# Fitting an antibody Fv to a DUF6980 protein

How can one binder satisfy both greasy side chains and scattered charges? This site, on a DUF6980 domain-containing protein from Acidobacteriaceae, mixes nonpolar L70, F72, F83, W88 and W89 with basic R65 and R92 and acidic E68, E73 and D76. Every structure and binding verdict here comes from prediction, not experiment.

Target: MRLDKHCCELMATNLAAGETAILYVPKFREYGIRVLDGGSSFIVIEHCPWCGKMLPSRIRDAWFRQIESLGFEMGDEAIPTEFLSDAWWKARPQP

Starting Fv: VH: QVQLQQSGPELVRPGVSVKISCKGSGYTSTFETAHWVKQSHAKSLEWIGVFSLTIEFGNYNQKFKGRATMTVDKSSSTAYMELARLTSEDSAIYYCARGLMELDGNTDDVYWGQGTSVTVSS VL: DIVLTQSPASLAVSLGQRATISCRASESLLSSGKNYLNWFQQKPGQPPKLLISAASTRESGVPARFIGSGSGTDFSLNIHPVEEDDTAMYFCQQTKSRTRTFGGGTKLEIK

Here is the predicted structure of the unmutated complex.
């Protein structure tokens, strides 16, 4: 099984294992620590707790601007499936 | 330094199709959209649609759905809009407007092509 | 489709005076605290140029004499003082709905 690539192997392994409160939101490229309040809130982190490297910046604002530019609102069921994963930002622009 | 160059004027007969190009250069944006806008002789503006060059997906104004087709050639950074079954009502200037979005930026830039005149005559 | 009604259709203003252009939407353009209304300027022989976004935010390089205001269904563009270079067509545009629409335009001339 191939693990998704992150700043280091420990980040990738811990995200895949799901045994810690560390989380990754692929469509927003956001890393966080889950708040243990029974909800879905989390605290954004900017450095890896294992290797210390600075994590890539989150792209949540870009995501909203992109779907808005295409005429969608948040929660619109017609939003292309690429925007529900990392596919929308891993797509390469032409030169 | 950003340049959008549209294809040249078209003089066509009713019933045919026209395919307008919009080539971008002079930038390094990672995400692009192209809007197509029709401007008639009365100076009124109509939005035809928007197309994401990045995921190759578009939304069309219902008035043009089925007649307008937006596509892209990613290797040449060229957006296309093809309009079918032309009538004299389609005589207009057609603009492309490209939105350039940076993944990590806080601003989006919009640039306009010079326009493409389409004249439909018998 | 959301209909945008601009008034007046044509306006002649003396150099240095105030020009006021209105745009009324057939439904509210306010959503989540943002007004989805833009103003464009189109000088003769040129493509449209975005002046104002979100009803009141001036785009980079747009002079402070261009002021957008309003909320919901009623919006205006004020130009004061009017300069010779302001001779153009002005259009409002809504981006709230999936299908974008424009107002009918206002021609501004300097007397």
């Amino acid at each position: 099984m191939r693990l998704d690539k992150h700043c280091c192997e420990l980040m990738a392994t811990n995200l895949a294992a799901g045994e810690t409160a560390i989380l990754y939101v692929p469509k927003f490229r956001e890393y966080g620590i889950r708040v243990l309040d029974g909800g879905s809130s989390f605290i954004v982190i900017e450095h890896c707790p294992w290797c210390g490297k600075m994590l890539p910046s989150r792209i949540r604002d870009a995501w909203f601007r992109q779907i808005e530019s295409l005429g969608f609102e948040m929660g619109d069921e017609a939003i292309p499936t690429e925007f529900l994963s990392d596919a929308w930002w891993k797509a390469r622009p032409q030169p | 330094q950003v340049q959008l160059q549209q294809s040249g004027p078209e003089l066509v007969r009713p019933g045919v199709s026209v395919k307008i190009s919009c080539k971008g250069s002079g930038y390094t944006s990672t995400f692009e959209t192209a809007h197509w806008v029709k401007q008639s002789h009365a100076k009124s503006l109509e939005w035809i649609g928007v197309f994401s060059l990045t995921i190759e997906f578009g939304n069309y104004n219902q008035k043009f759905k089925g007649r307008a087709t937006m596509t892209v050639d990613k290797s040449s950074s060229t957006a296309y809009m093809e309009l079918a079954r032309l009538t004299s009502e389609d005589s207009a200037i057609y603009y492309c407007a490209r939105g350039l979005m940076e993944l990590d930026g806080n601003t989006d830039d919009v640039y306009w092509g010079q326009g493409t005149s389409v004249t439909v005559s018998s | 489709d959301i209909v945008l009604t601009q008034s007046p259709a044509s306006l002649a203003v003396s150099l240095g005076q105030r020009a006021t252009i209105s745009c009324r939407a057939s439904e509210s353009l306010l959503s989540s605290g943002k007004n989805y209304l833009n103003w464009f300027q189109q000088k003769p022989g040129q493509p449209p140029k975005l002046l104002i976004s979100a009803a009141s935010t001036r785009e980079s390089g747009v002079p402070a004499r261009f002021i957008g205001s309003g909320s919901g269904t009623d919006f205006s563009l004020n130009i004061h003082p009017v300069e010779e270079d302001d001779t153009a067509m002005y259009f409002c545009q809504q981006t709230k709905s999936r299908t974008r629409t424009f107002g009918g335009g206002t021609k501004l001339e300097i007397k």

Numbering is sequential along each chain. Binder residues are labelled VH or VL, and unlabelled residues are the target's. Each step is compared with the best design so far.

## Step 1: VL R100P

Q: VL R100, in CDR-L3, hydrogen-bonds to the backbone of E68 and S69. What does proline do here?

A: It is predicted to diminish binding greatly, and the complex cannot be modelled reliably. Proline donates no hydrogen bonds and restricts the loop, either of which could explain this. Arginine stays.

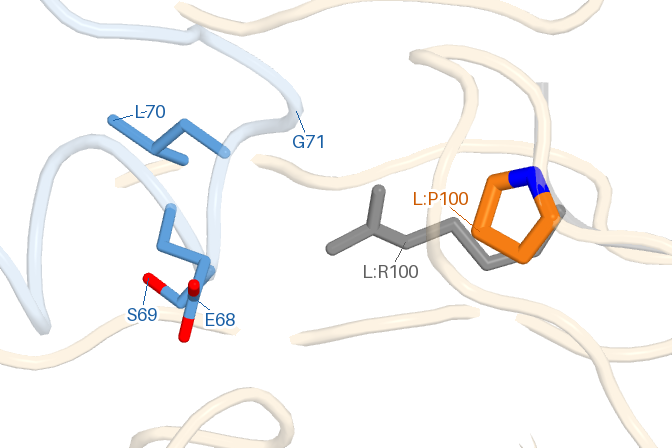
VL R100P, overlaid on the earlier pose near E68 and S69, with the old side chain gray, the new one orange and target residues blue. Dashes in these pictures mark polar contacts in a single prediction; the text follows the consensus of the predictions, so the two can differ.

## Step 2: VH L103F, VL R98K

Q: VH L103 lies against I59, W88 and W89. VL R98 contacts G71 and F72 and pairs with D76. How do phenylalanine and lysine compare?

A: The pair is predicted to be neutral and is not kept. VH F103 trades W88 for R92, while VL K98 loses F72 but retains the salt bridge. Both preserve the original chemical character, which probably limits the effect.

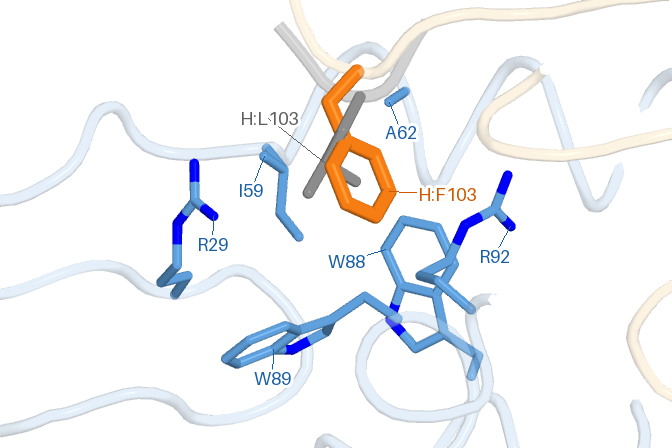
VH L103F with I59, W88, W89 and R92.

## Step 3: VH T30S, F31Q, V50Y, D108F

Q: VH T30 grazes P93, VH F31 meets W88 and W89, VH V50 touches L70, and VH D108 pairs with R65. What follows from replacing all four?

A: The variant underperforms badly in silico, with no trustworthy docking, and is dropped. Lost aromatic packing, crowding near L70 and a missing salt bridge are all plausible causes.

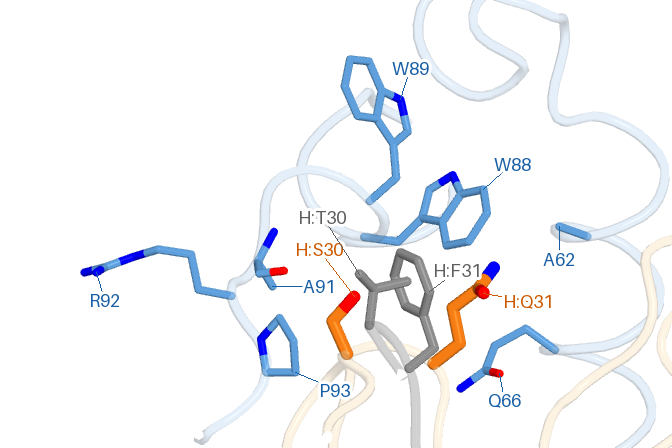
VH F31Q and T30S, overlaid on the earlier pose near W88, W89 and P93.

## Step 4: VL R98S

Q: Serine is too short to reproduce the reach of VL R98 to F72 and D76. Does that matter?

A: Predicted binding is about unchanged, and arginine remains. Only the G71 contact survives, so the D76 salt bridge seems dispensable, perhaps because water competes for both charges.

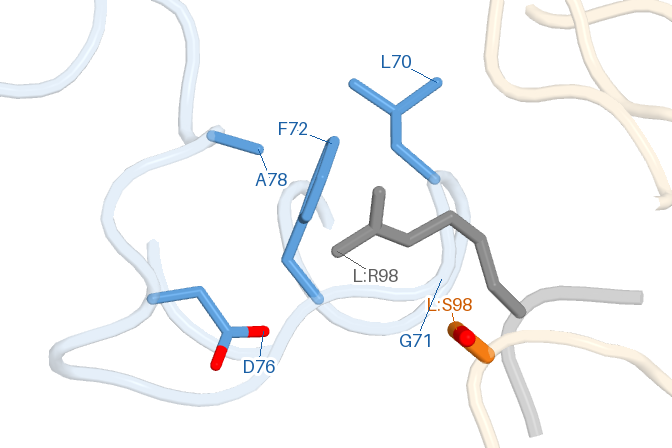
VL R98S with G71, F72 and D76.

## Step 5: VH S52G, L103F, D108E, VL R98Y

Q: The outgoing residues contact L70 (VH S52), I59 and both tryptophans (VH L103), R65 (VH D108), and G71, F72 and D76 (VL R98). How does this set fare?

A: It is disfavored by the calculation and discarded. VH F103 shifts toward Q94 and P95, the other three hardly reach the target, and VH E108 loses R65 despite keeping its charge. Since VH 103 and VL 98 tolerated earlier changes, suspicion leans toward VH 52 and VH 108, without proof.

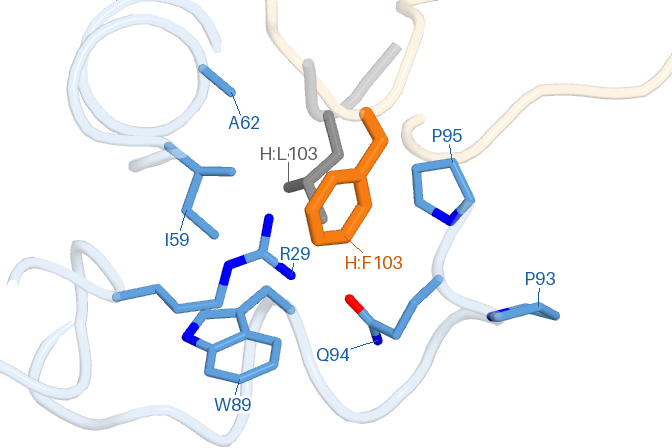
VH L103F with I59, W89, Q94 and P95.

## Step 6: VH Y27N

Q: VH Y27, in CDR-H1, has no lasting contact with the target. What does asparagine change?

A: The replacement is predicted to be neutral and is left behind. Asparagine also stays clear of the target, and nearby contacts merely reshuffle.

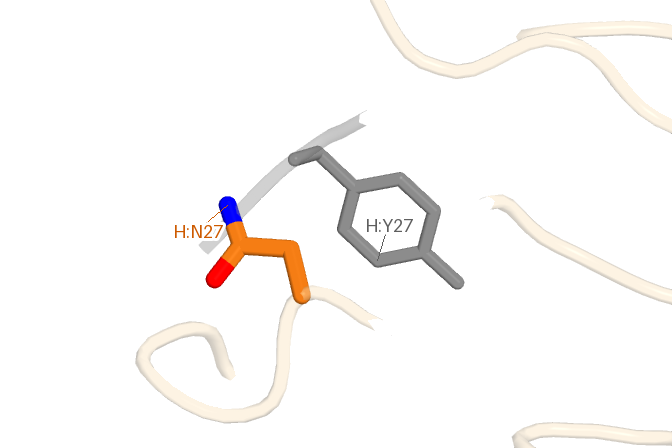
VH Y27N, with the old binder overlaid on the new pose and no target residue close enough to draw.

## Step 7: VH G99L, M101I

Q: In CDR-H3, VH G99 makes no persistent contact, while VH M101 rests on A62, R65 and Q66. What do two branched side chains do?

A: This design is predicted to bind more tightly, and both replacements carry forward. VH I101 keeps the same partners, VH L99 brushes R65 and S69, and VH T33 now engages S69 and L70. A less flexible loop may seat the Fv better against this helix, though neither replacement is tested alone.

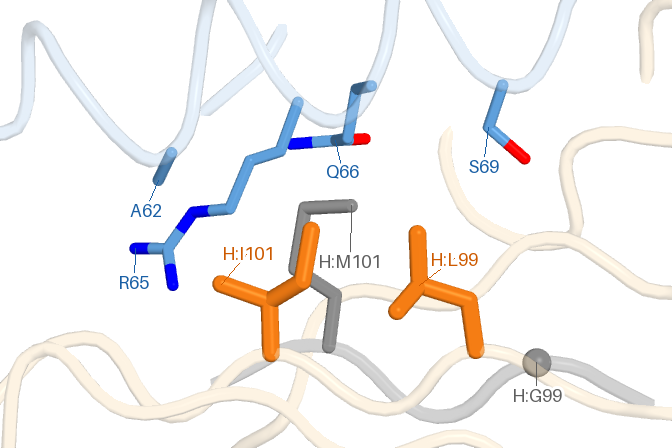
VH M101I and G99L with A62, R65, Q66 and S69.

## Step 8: VL S31K

Q: VL S31, in CDR-L1, does not consistently reach the target. What happens with lysine?

A: Lysine is predicted to boost binding and is kept. It lies along E73 and forms a salt bridge, so its length and charge probably recruit an unused partner. VH D104 also gains a backbone hydrogen bond to S57.

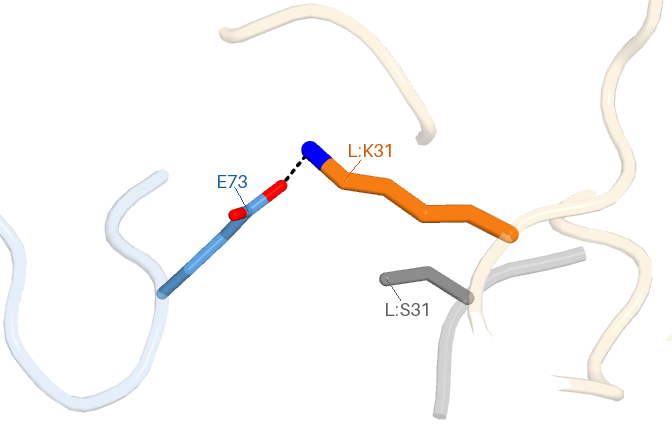
VL S31K with E73.

## Step 9: VH F57Y, D104T

Q: VH F57 sits against F72 and P80, and VH D104 bonds through its backbone to S57. How do tyrosine and threonine perform?

A: They underperform in silico and are dropped. VH Y57 keeps both partners, but VH T104 touches S57 without the hydrogen bond, and VH T54 and VH I55 lose W88. Either that loss of contacts or a hydroxyl in nonpolar surroundings could be responsible.

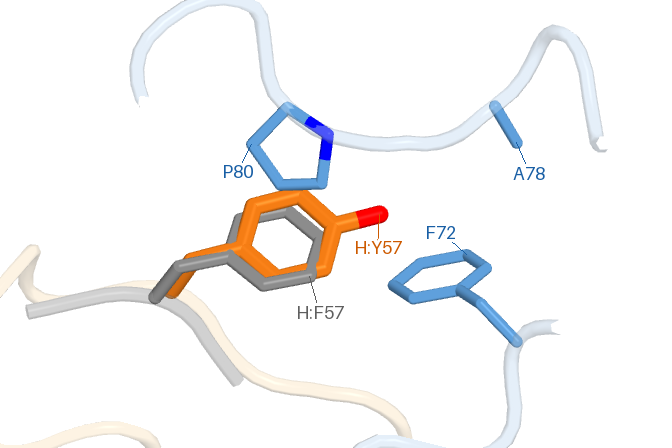
VH F57Y with F72, A78 and P80.

## Step 10: VH T33D

Q: VH T33 hydrogen-bonds to S69 and nestles against S69 and L70. How does aspartate compare?

A: The variant is predicted to bind more weakly, so threonine stays. Aspartate bonds to Q66 and S69 but loses the packing, while VH T54 loses its Q66 bond. In this setting, the new bond may not repay the cost of sheltering a charge.

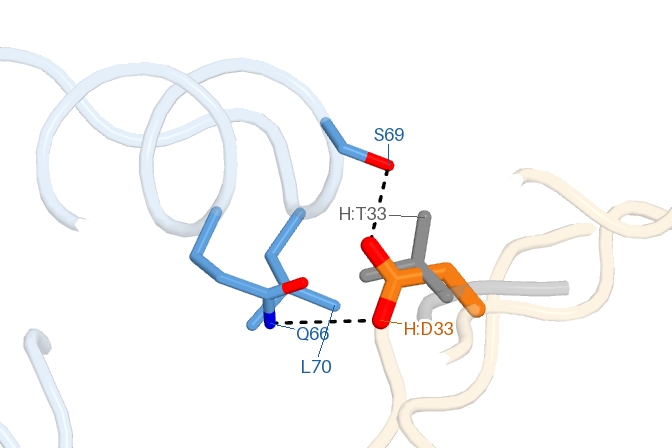
VH T33D with Q66, S69 and L70.

## Step 11: VH S29D

Q: VH S29 only skims R92. What does a negative charge do here?

A: It is predicted to be deleterious and is not adopted. Aspartate pairs with R92 and forms a backbone bond with P93, but VH F31 loses W89, and VH T33 and VH H35 loosen their hold on S69. The salt bridge may pull this version of CDR-H1 out of place.

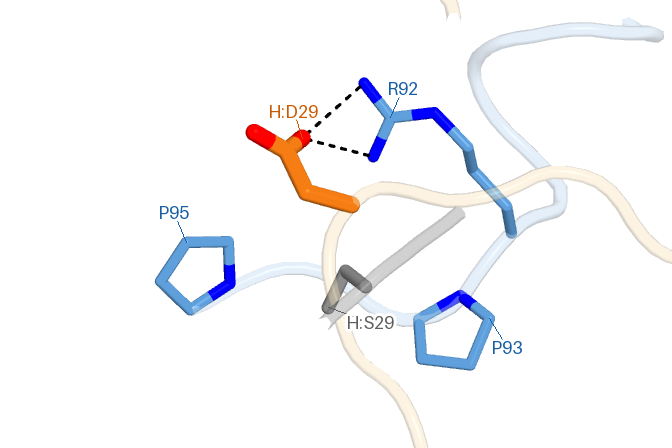
VH S29D with R92, P93 and P95.

## Step 12: VH V50S, F51S

Q: VH V50 presses against L70, which VH F51 only grazes. What do two serines do?

A: The pair is predicted to diminish binding and is set aside. Neither serine covers L70 well, and VH S52 loses it too. Small polar groups probably suit leucine poorly, although removing the ring could also unsettle CDR-H2.

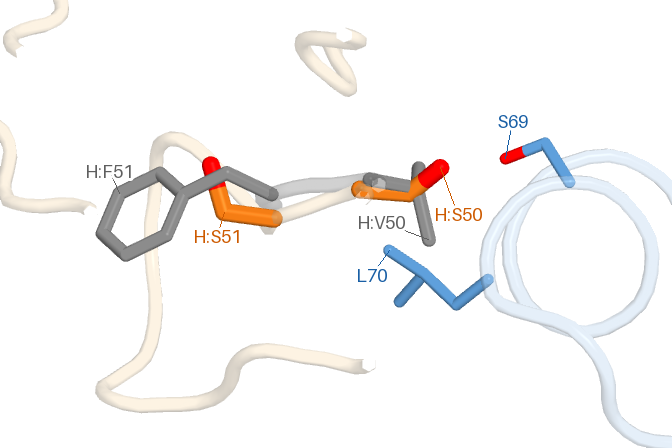
VH V50S and F51S with S69 and L70.

## Step 13: VH S29D, F31V, T33D, VL Y36F

Q: VH S29 skims R92, VH F31 meets both tryptophans, VH T33 holds S69 and L70, and VL Y36 now hardly touches E68. How do these four replacements work together?

A: They outperform in silico, and all carry forward. VH D29 pairs with R92, VH V31 contacts Q66, W88, W89 and R92, and VH D33 bonds to Q66 and S69 while retaining L70. VL F36 rests against E68. Each aspartate was disfavored alone, so context matters. The smaller valine may let the loop accommodate both, but its contribution is not isolated.

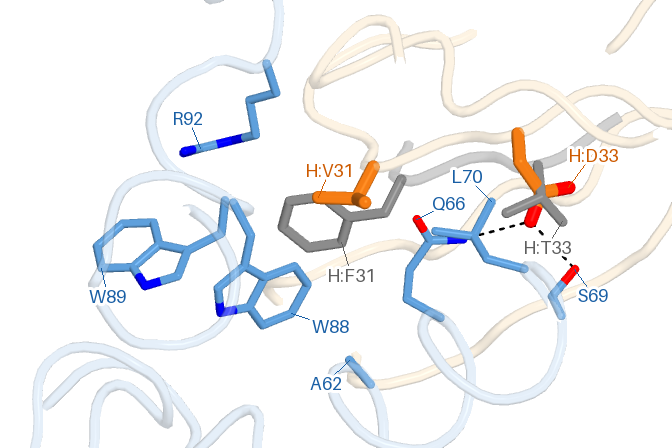
VH F31V and T33D with Q66, S69, L70, W88, W89 and R92.

## Step 14: VH I55Y, L99W

Q: VH I55 contacts P80, E82, F83 and W88, and VH L99 lies against R65. What do large aromatics do?

A: The calculation strongly disfavors them, and neither is kept. VH Y55 bonds to the W88 backbone, but VH W99 loses R65, VH V31 loses both tryptophans, and the R92 salt bridge breaks. Extra bulk at either position probably displaces the Fv.

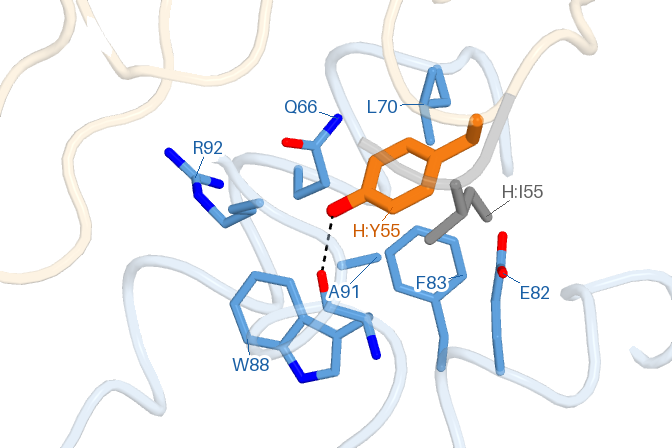
VH I55Y with Q66, E82, F83 and W88.

## Step 15: VH I55N

Q: What if asparagine takes the place of VH I55 beside P80, E82, F83 and W88?

A: The calculation shows no clear preference, so isoleucine stays. Asparagine retains only W88 but adds a hydrogen bond to its backbone, which may offset the lost packing.

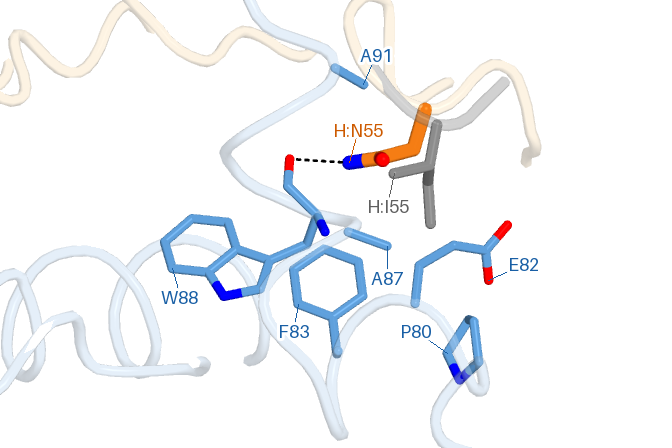
VH I55N with P80, E82, F83 and W88.

## Step 16: VL K34L, F36S

Q: VL K34 pairs with E68, and VL F36 leans on it. How do leucine and serine fare?

A: They are predicted to be neutral and are not retained. Both lose contact with the target, and VL K31 loses E73. However, VL R100 now pairs with E68, possibly compensating.

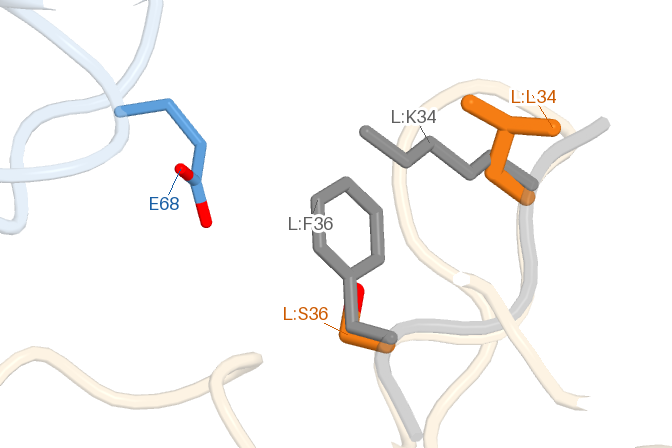
VL K34L and F36S with E68.

## The resulting design

The best design comes from step 13 and is predicted to bind far more tightly than the start, with a confidently modelled interface. It carries VH S29D, F31V, T33D, G99L and M101I, plus VL S31K and Y36F.

Final Fv: VH: QVQLQQSGPELVRPGVSVKISCKGSGYTDTVEDAHWVKQSHAKSLEWIGVFSLTIEFGNYNQKFKGRATMTVDKSSSTAYMELARLTSEDSAIYYCARLLIELDGNTDDVYWGQGTSVTVSS VL: DIVLTQSPASLAVSLGQRATISCRASESLLKSGKNFLNWFQQKPGQPPKLLISAASTRESGVPARFIGSGSGTDFSLNIHPVEEDDTAMYFCQQTKSRTRTFGGGTKLEIK

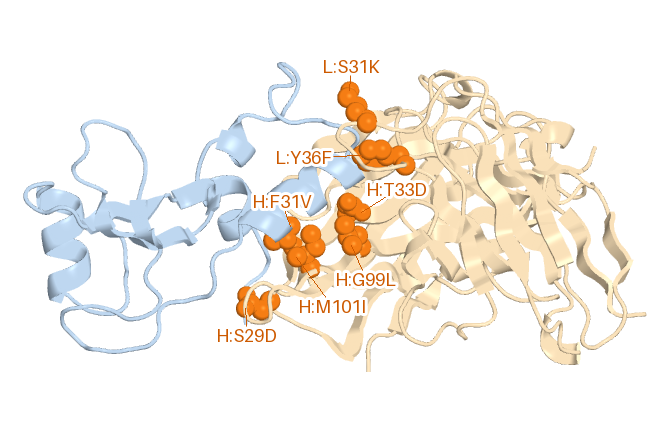
The final complex, with the target pale blue, the binder pale orange and changed side chains as orange spheres.

## What this target wants

The predictions favor a close fit along the helix from A62 to L70. That means medium-sized aliphatic residues at VH 99 and VH 101, valine at VH 50 against L70, and arginine at VL 100 for the target backbone. Aspartate at VH 108 pairs with R65, though it is never changed alone. Nonpolar residues at VH 31 and VH 103 cover the tryptophan patch, and phenylalanine at VH 57 covers F72 and P80.

Charge is favored selectively. Lysine at VL 31 is predicted to help beside E73, whereas the salt bridges from VL 34 and VL 98 appear replaceable. Aspartates at VH 29 and VH 33 are favored only in the combination that includes VH V31 and VL F36.

The calculations argue against proline at VL 100, paired serines at VH 50 and VH 51, paired large aromatics at VH 55 and VH 99, and new polar contacts that cost the surrounding packing.